# Fitting a nanobody to a DUF5405 protein

The surface this nanobody covers is largely helical, with exposed hydrophobic side chains, a few polar ones and a short loop alongside. It belongs to a DUF5405 domain-containing protein from Erwiniaceae.

Target sequence: MNVHYLDGSYKNTQRVVLPSTKIMIGELVHELIRERLCVNKCAMISRLLLRLENFTCPMEAIYYAEILNVFEQK

Starting nanobody: EVQLVESGGGLVQPGRSLTLSCAASGFTHRTIVEGWYRQAPGKQRELVALIGNRGTEYADSVKGRFTISRDNAKNSIYLQMNSLRPEDTALYYCAKLVLVRTPDSPRAGTYWGQGTQVTVSS

The predicted pose of the binder on its target:
């Protein structure tokens, strides 16, 4: 059964070196702290949406989309 | 009501060309990325080509031979396949990654077509 997301698609073409999802989440947290902003779910989601508007290649977009969906809760 | 419809598959000899088409209809959400994947019998589905607002991406096995393109007026993407080889034989799927916004919980979702068969054989 195919899922709603392009799971694993970026693994097959690993031409762009992408950090682990944990490292990327940490990068986003660091951005918020550096800008003296609160660290919360809404702020993290806003950063991911901004990344989805400014990706450099399609593989980054799939990657950010997967991270965005991690914040999808109950 | 959302549909992705592939066409253009068929049986061709090695070294020949085919053009696949994928027409999208009923989409109201913002498109992030579109592309082509393929699956040969007994193998995992693999990326062939992607196209976004910025840039394209190709699997190493097809780079230089395949070209993805988009016609926004026709709401369609295409895959030009040149210098076809027997190992390109597969069911080719169109895919579209969209941003689904709800007030509380934006998320990304992928839509898939039914697939079109490409067979490269003598």
């Amino acid at each position: 059964m195919n899922v709603h997301y392009l799971d694993g698609s970026y693994k097959n073409t690993q031409r762009v070196v992408l950090p682990s999802t944990k490292i990327m989440i940490g990068e986003l947290v660091h951005e918020l702290i550096r800008e003296r902003l609160c660290v919360n779910k809404c702020a993290m989601i806003s950063r991911l949406l901004l990344r989805l508007e400014n990706f450099t290649c399609p593989m980054e977009a799939i990657y950010y989309a997967e991270i965005l969906n991690v914040f999808e809760q109950k | 009501e959302v549909q992705l419809v592939e066409s253009g598959g068929g049986l061709v000899q090695p070294g020949r060309s085919l053009t696949l088409s994928c027409a999208a209809s009923g989409f109201t959400h913002r498109t992030i990325v579109e592309g082509w994947y393929r699956q040969a019998p007994g193998k995992q589905r693999e990326l062939v080509a992607l196209i976004g607002n910025r840039g394209t991406e190709y699997a190493d096995s097809v780079k230089g031979r395949f070209t993805i393109s988009r016609d926004n007026a026709k709401n369609s993407i295409y895959l030009q396949m040149n210098s076809l080889r027997p190992e390109d034989t597969a069911l080719y799927y169109c895919a579209k990654l969209v941003l689904v916004r709800t007030p509380d919980s934006p998320r990304a979702g992928t839509y898939w077509g039914q697939g079109t068969q490409v067979t490269v054989s003598s």

Numbering runs sequentially along each chain, not by an antibody scheme. Target residues are always labelled "target"; all others belong to the nanobody, whose binding loops are CDR1, CDR2 and CDR3. Every structure and every verdict on binding here is computed, not measured. Each candidate is built from and compared with the reference, the best design so far.

## CDR3 and the helical face

Problem: The first candidate has serine in place of Arg101, which grazes target Leu49, and tyrosine in place of Ala108, which rests on target Ala65 and hydrogen-bonds through its backbone to target Asn69. Do these swaps favour predicted binding or disfavour it?

Solution: They strongly disfavour it, and no reliable pose emerges. Tyrosine may be too large for alanine's space, though either swap could be responsible.

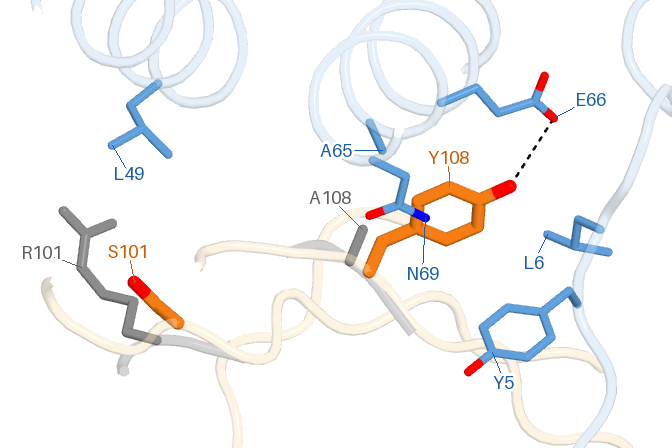
Tyrosine replaces Ala108 and serine replaces Arg101 near target Leu49, Ala65 and Asn69, with old side chains gray, new ones orange and target residues blue. Here and below, any dashes link polar atoms that lie close in one sampled model; the description keeps to bonds found in a majority of the models.

Problem: Gly109 in CDR3 has no lasting contact with the target. With tyrosine in place of Gly109, is binding tightened or loosened?

Solution: Tightened, the prediction suggests, and this becomes the reference. Tyrosine makes no lasting contact either, but the nanobody shifts: Val33 meets target Phe55, Pro106 meets target Leu68, and Arg101 forms a salt bridge with target Glu53, while Glu57 leaves target Met59. Replacing a flexible glycine may help indirectly by restraining the loop.

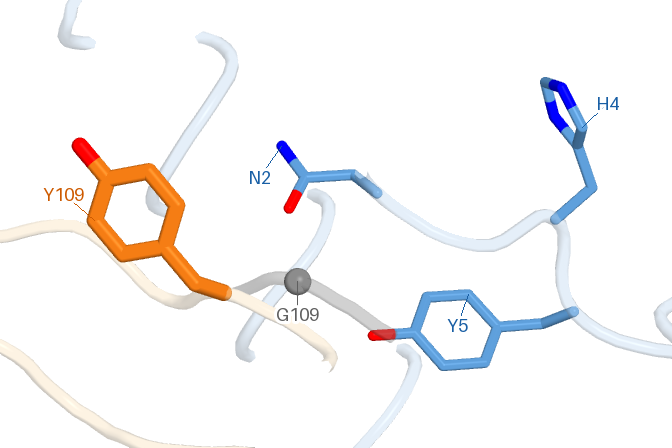
Tyrosine replaces Gly109, shown with target Asn2, His4 and Tyr5.

Problem: Take phenylalanine in place of Leu97, which lies against target Ile62 and Ala65, and lysine in place of Arg107, which leans on target Glu72. Is this variant worse at binding than the reference?

Solution: Yes, it is predicted to be worse. Lysine still meets target Glu72, but phenylalanine keeps only target Ile62, and Val33 loses target Phe55. A flat ring may fit the helix less well than branched leucine.

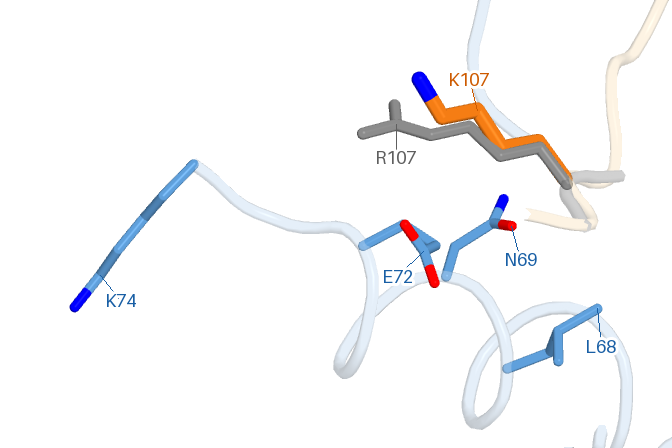
Lysine replaces Arg107 near target Leu68, Asn69 and Glu72.

## Around target Phe55 and Pro58

Problem: Arg54 in CDR2 skims the loop formed by target Asn54, Phe55 and Thr56. Does tryptophan in place of Arg54 reduce binding?

Solution: Yes, it sharply reduces predicted binding, leaving no dependable pose. A broad, rigid ring perhaps cannot bend out of the way as arginine can.

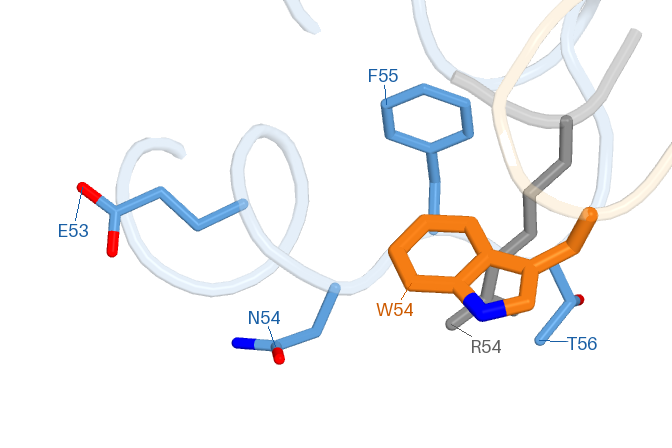
Tryptophan replaces Arg54 beside target Asn54, Phe55 and Thr56.

Problem: Consider tyrosine in place of Val33, a CDR1 residue nestled against target Phe55 and Pro58, with glutamate in place of Ser105, which hydrogen-bonds from CDR3 to target Glu72. Does the pair favour binding or disfavour it?

Solution: It heavily disfavours computed binding, and the nanobody cannot be placed with confidence. Crowding at position 33 and repulsion between glutamates are both plausible causes.

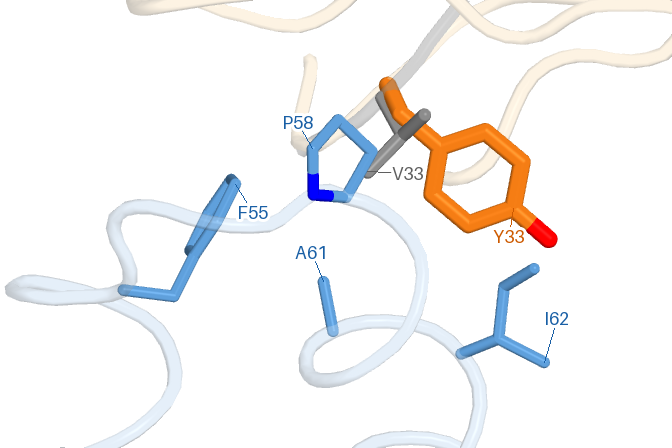
Tyrosine replaces Val33 near target Phe55, Pro58 and Ile62.

Problem: Ile32 in CDR1 touches target Leu52 and Phe55, while Ala59 in CDR2 has no regular partner. With methionine in place of Ile32 and threonine in place of Ala59, is binding tightened or loosened?

Solution: Seemingly neither, as modelled, so the reference stays. Methionine keeps isoleucine's partners, threonine finds none, and Leu97 gains target Ala61 as the pose adjusts. Position 32 appears to tolerate another hydrophobic chain of similar size.

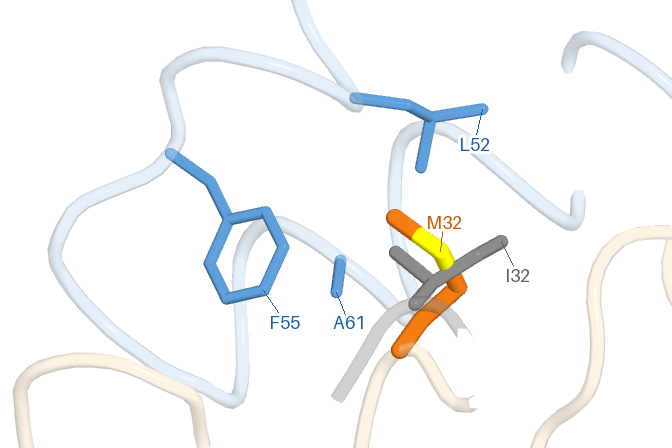
Methionine replaces Ile32 near target Leu52, Phe55 and Ala61.

Problem: This candidate has leucine in place of Glu57, a CDR2 residue brushing target Cys57 and Pro58, and tryptophan in place of Leu97, which contacts target Ile62 and Ala65. Is it worse at binding than the reference?

Solution: Yes, worse in the prediction. Leucine settles against target Pro58 and Met59, but tryptophan loses target Ala65, just as phenylalanine does. That suggests aromatic rings suit position 97 poorly, although neither is tested alone.

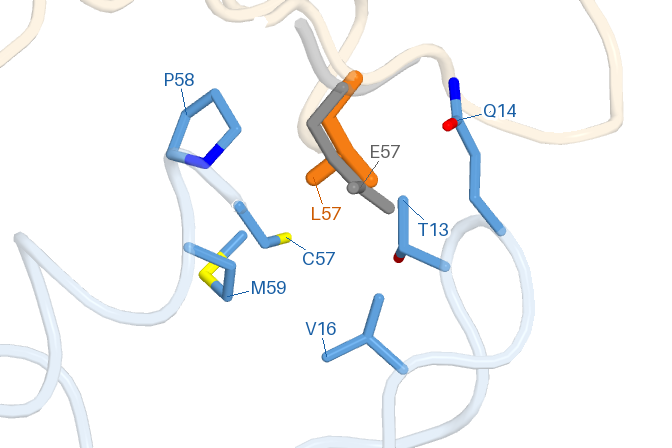
Leucine replaces Glu57 near target Cys57, Pro58 and Met59.

Problem: Arg54 lightly touches the target's loop, and Leu99 in CDR3 sits against target Leu49. Does histidine in place of Arg54, with tyrosine in place of Leu99, reduce binding?

Solution: Yes, expected binding falls greatly, with no trustworthy pose to inspect. Tyrosine may disrupt a snug leucine pairing, or a ring at position 54 may again be awkward.

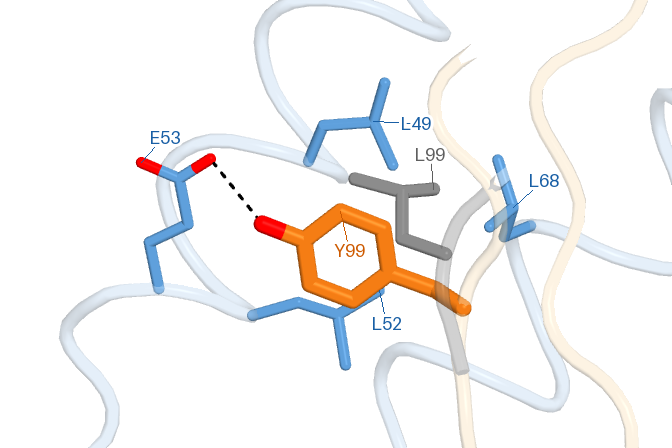
Tyrosine replaces Leu99 near target Leu49, Leu52 and Leu68.

Problem: Leu50 in CDR2 covers a hydrophobic patch of target Pro58, Met59 and Ile62. Does tyrosine in place of Leu50 favour binding or disfavour it?

Solution: It disfavours predicted binding by a wide margin. Tyrosine reaches the same patch, but the pose moves, separating Ile32 from target Leu52 and Pro106 from target Leu68. The larger residue probably keeps its own contacts at the expense of distant ones.

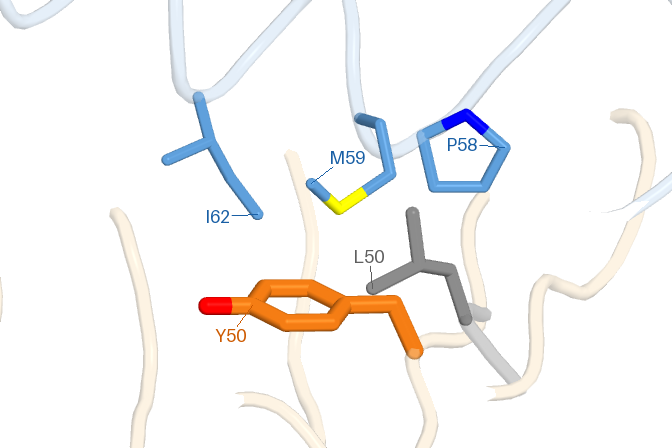
Tyrosine replaces Leu50 against target Pro58, Met59 and Ile62.

## Polar sites at target Thr56, Asn69 and Glu72

Problem: Ala108 lies on target Ala65, its backbone hydrogen-bonded to target Asn69. With histidine in place of Ala108, is binding tightened or loosened?

Solution: Greatly loosened, by the look of the prediction, which offers no convincing pose. This swap stands alone, so position 108 itself matters. A backbone this close to the helix likely leaves little room for a ring.

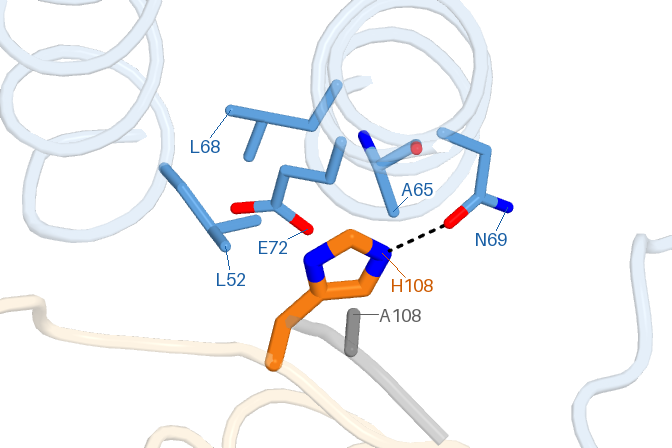
Histidine replaces Ala108 near target Ala65, Leu68 and Asn69.

Problem: Now try asparagine in place of Gly55, a CDR2 residue just reaching target Thr56 and Pro58, and serine in place of Pro106, which contacts target Ile45, Leu49 and Leu68 from CDR3. Is this variant worse at binding than the reference?

Solution: No, it is predicted to be better, and both swaps carry forward. Asparagine rests on target Thr56 and hydrogen-bonds to its backbone. Serine keeps target Leu49 and bonds through its own backbone to target Glu72. Glu57 gains a hydrogen bond to the backbone of target Met59, while the Arg101 salt bridge and Ser105 hydrogen bond disappear. The new polar contacts may outweigh the losses, but neither swap can be credited separately.

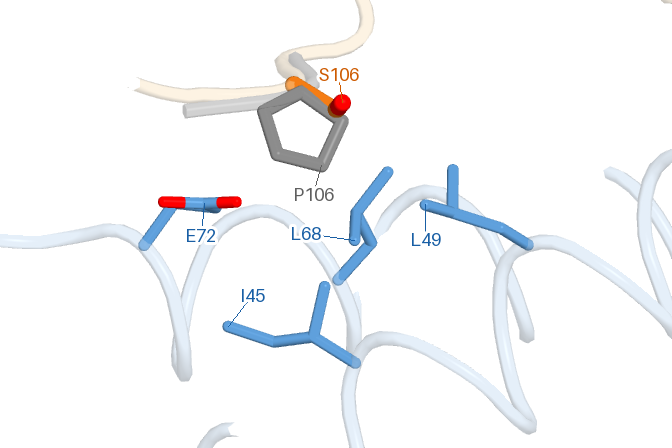
Serine replaces Pro106 near target Ile45, Leu49, Leu68 and Glu72.

Problem: Asn55 now holds target Thr56, and Ala108 still meets target Ala65 and Asn69. Does isoleucine in place of Asn55, with asparagine in place of Ala108, reduce binding?

Solution: Yes, computed binding drops steeply, and the pose becomes uncertain. Isoleucine's side chain cannot hydrogen-bond, and even asparagine may overfill position 108.

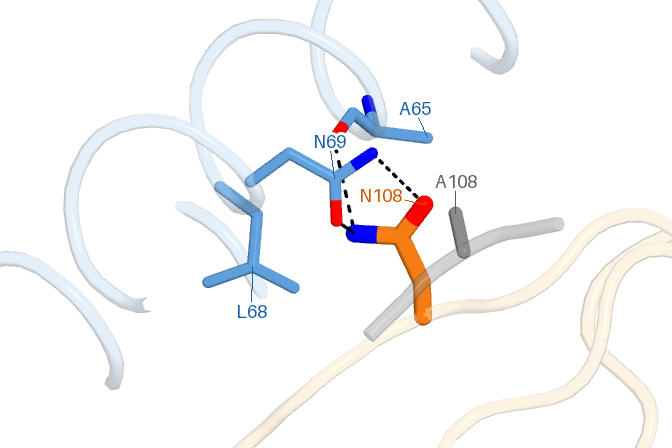
Asparagine replaces Ala108 near target Ala65, Leu68 and Asn69.

Problem: The next candidate has glycine in place of Arg54, now without a stable contact, and tyrosine in place of Arg107, which lies against target Glu72. Does this favour binding or disfavour it?

Solution: It favours predicted binding and becomes the reference. Glycine has no steady partner, and tyrosine only grazes target Leu68 and Asn69. In the shifted pose, however, framework Tyr37 hydrogen-bonds to the backbone of target Leu6, Asn53 does likewise with target Glu53, and framework Arg45 meets target His4. Arg30 loses its bond to the backbone of target Leu52. The benefit seems to come from reseating the nanobody.

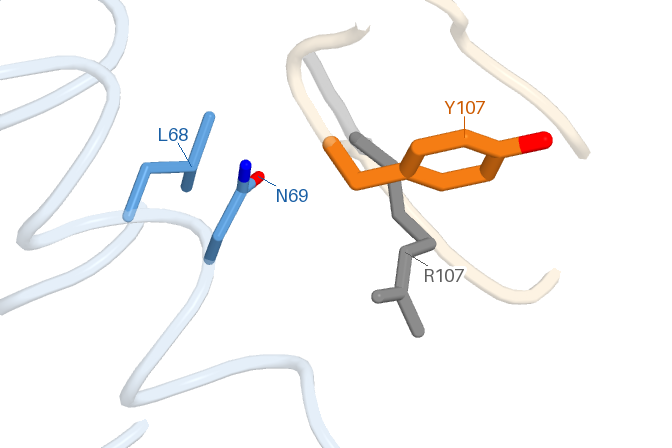
Tyrosine replaces Arg107 near target Leu68 and Asn69, with the old nanobody laid onto the new pose.

## Target Glu53 and its hydrophobic neighbours

Problem: Arg30 in CDR1 touches target Glu53. Asn53 in CDR2 hydrogen-bonds to the backbone of target Glu53 and Phe55, also resting on the latter. With histidine in place of Arg30 and phenylalanine in place of Asn53, is binding tightened or loosened?

Solution: Much loosened, as modelled. Histidine scarcely reaches target Leu52, and phenylalanine keeps target Phe55 without the hydrogen bonds. Arg101 regains its salt bridge, but Arg45 leaves target His4. Losing asparagine's grip on the backbone is a likely contributor.

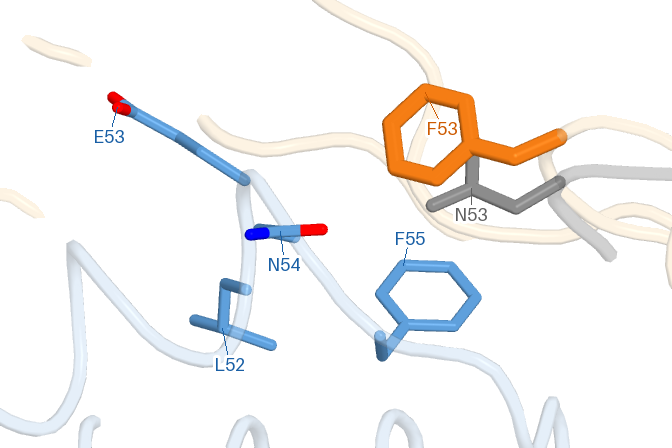
Phenylalanine replaces Asn53 beside target Glu53 and Phe55.

Problem: Asn53 holds the backbone of target Glu53 and Phe55, and in this reference Ser105 again hydrogen-bonds to target Glu72. Is a variant with tyrosine in place of both Asn53 and Ser105 worse at binding?

Solution: Yes, it is predicted to be far worse. Tyr53 lies on target Glu53 and Phe55 and bonds to the backbone of target Leu52, while Tyr105 hardly meets target Glu72. Arg101 and Tyr107 gain contacts, but Ile32 loses target Leu52, Val33 loses target Ile62, and Tyr37 loses its hydrogen bond. The rings may lever the nanobody out of position.

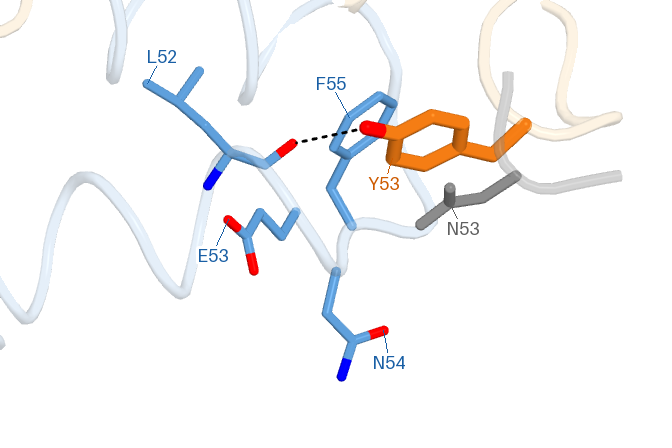
Tyrosine replaces Asn53 beside target Leu52, Glu53 and Phe55.

Problem: Leu50 covers target Pro58, Met59 and Ile62, and Leu99 meets target Leu49. Does glutamate in place of Leu50, with threonine in place of Leu99, reduce binding?

Solution: Yes, it reduces predicted binding severely. Glutamate keeps target Pro58 and Met59, but it and Val33 lose target Ile62. Threonine only brushes target Leu52, and Tyr37 loses its hydrogen bond. A charge on a hydrophobic patch and a shortened side chain could both be costly.

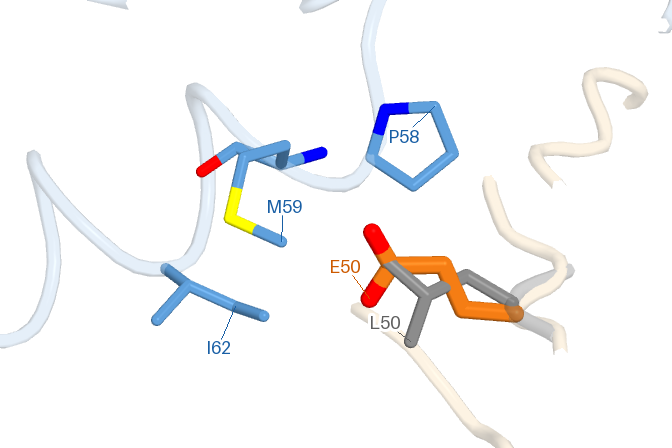
Glutamate replaces Leu50 near target Pro58, Met59 and Ile62, with the old nanobody laid onto the new pose.

## The whole interface

The best design has glycine in place of Arg54, asparagine in place of Gly55, serine in place of Pro106, and tyrosine in place of both Arg107 and Gly109. It is predicted to bind far better than the start, with a confidently modelled interface.

Final nanobody: EVQLVESGGGLVQPGRSLTLSCAASGFTHRTIVEGWYRQAPGKQRELVALIGNGNTEYADSVKGRFTISRDNAKNSIYLQMNSLRPEDTALYYCAKLVLVRTPDSSYAYTYWGQGTQVTVSS

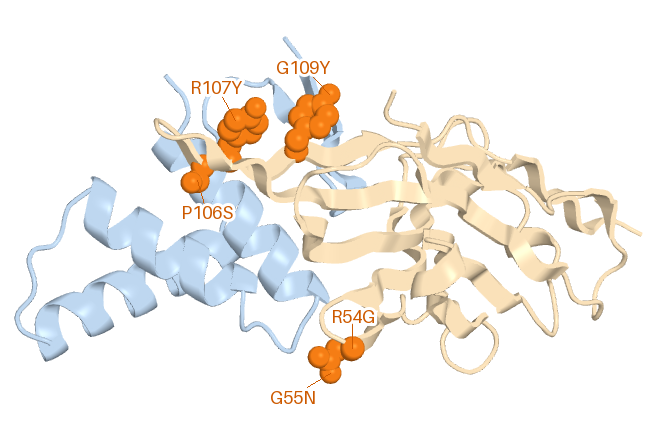
The final complex shows the target in pale blue, the nanobody in pale orange, and side chains that differ from the start as orange spheres.

The predictions favour moderately sized, nonaromatic hydrophobic residues at the centre: isoleucine or methionine at 32 on target Leu52 and Phe55, Val33 and Leu50 around target Pro58 and Ile62, Leu97 on target Leu6, Ile62 and Ala65, and Leu99 on target Leu49. Tyr37, Thr110 and Trp112 help enclose target Leu6.

Around that centre they favour compact hydrogen-bonding residues: Asn53 and Asn55 for the backbone in and beside the target's loop, and Ser105 and Ser106 for target Glu72. Position 108 does best as alanine, and Tyr109 appears to help indirectly.

They disfavour tyrosine at 50, tryptophan at 54 and histidine at 108, each tested alone. Paired swaps caution, less firmly, against aromatic rings at 33, 53, 97 and 99, and against negative charge on the hydrophobic patch or beside target Glu72.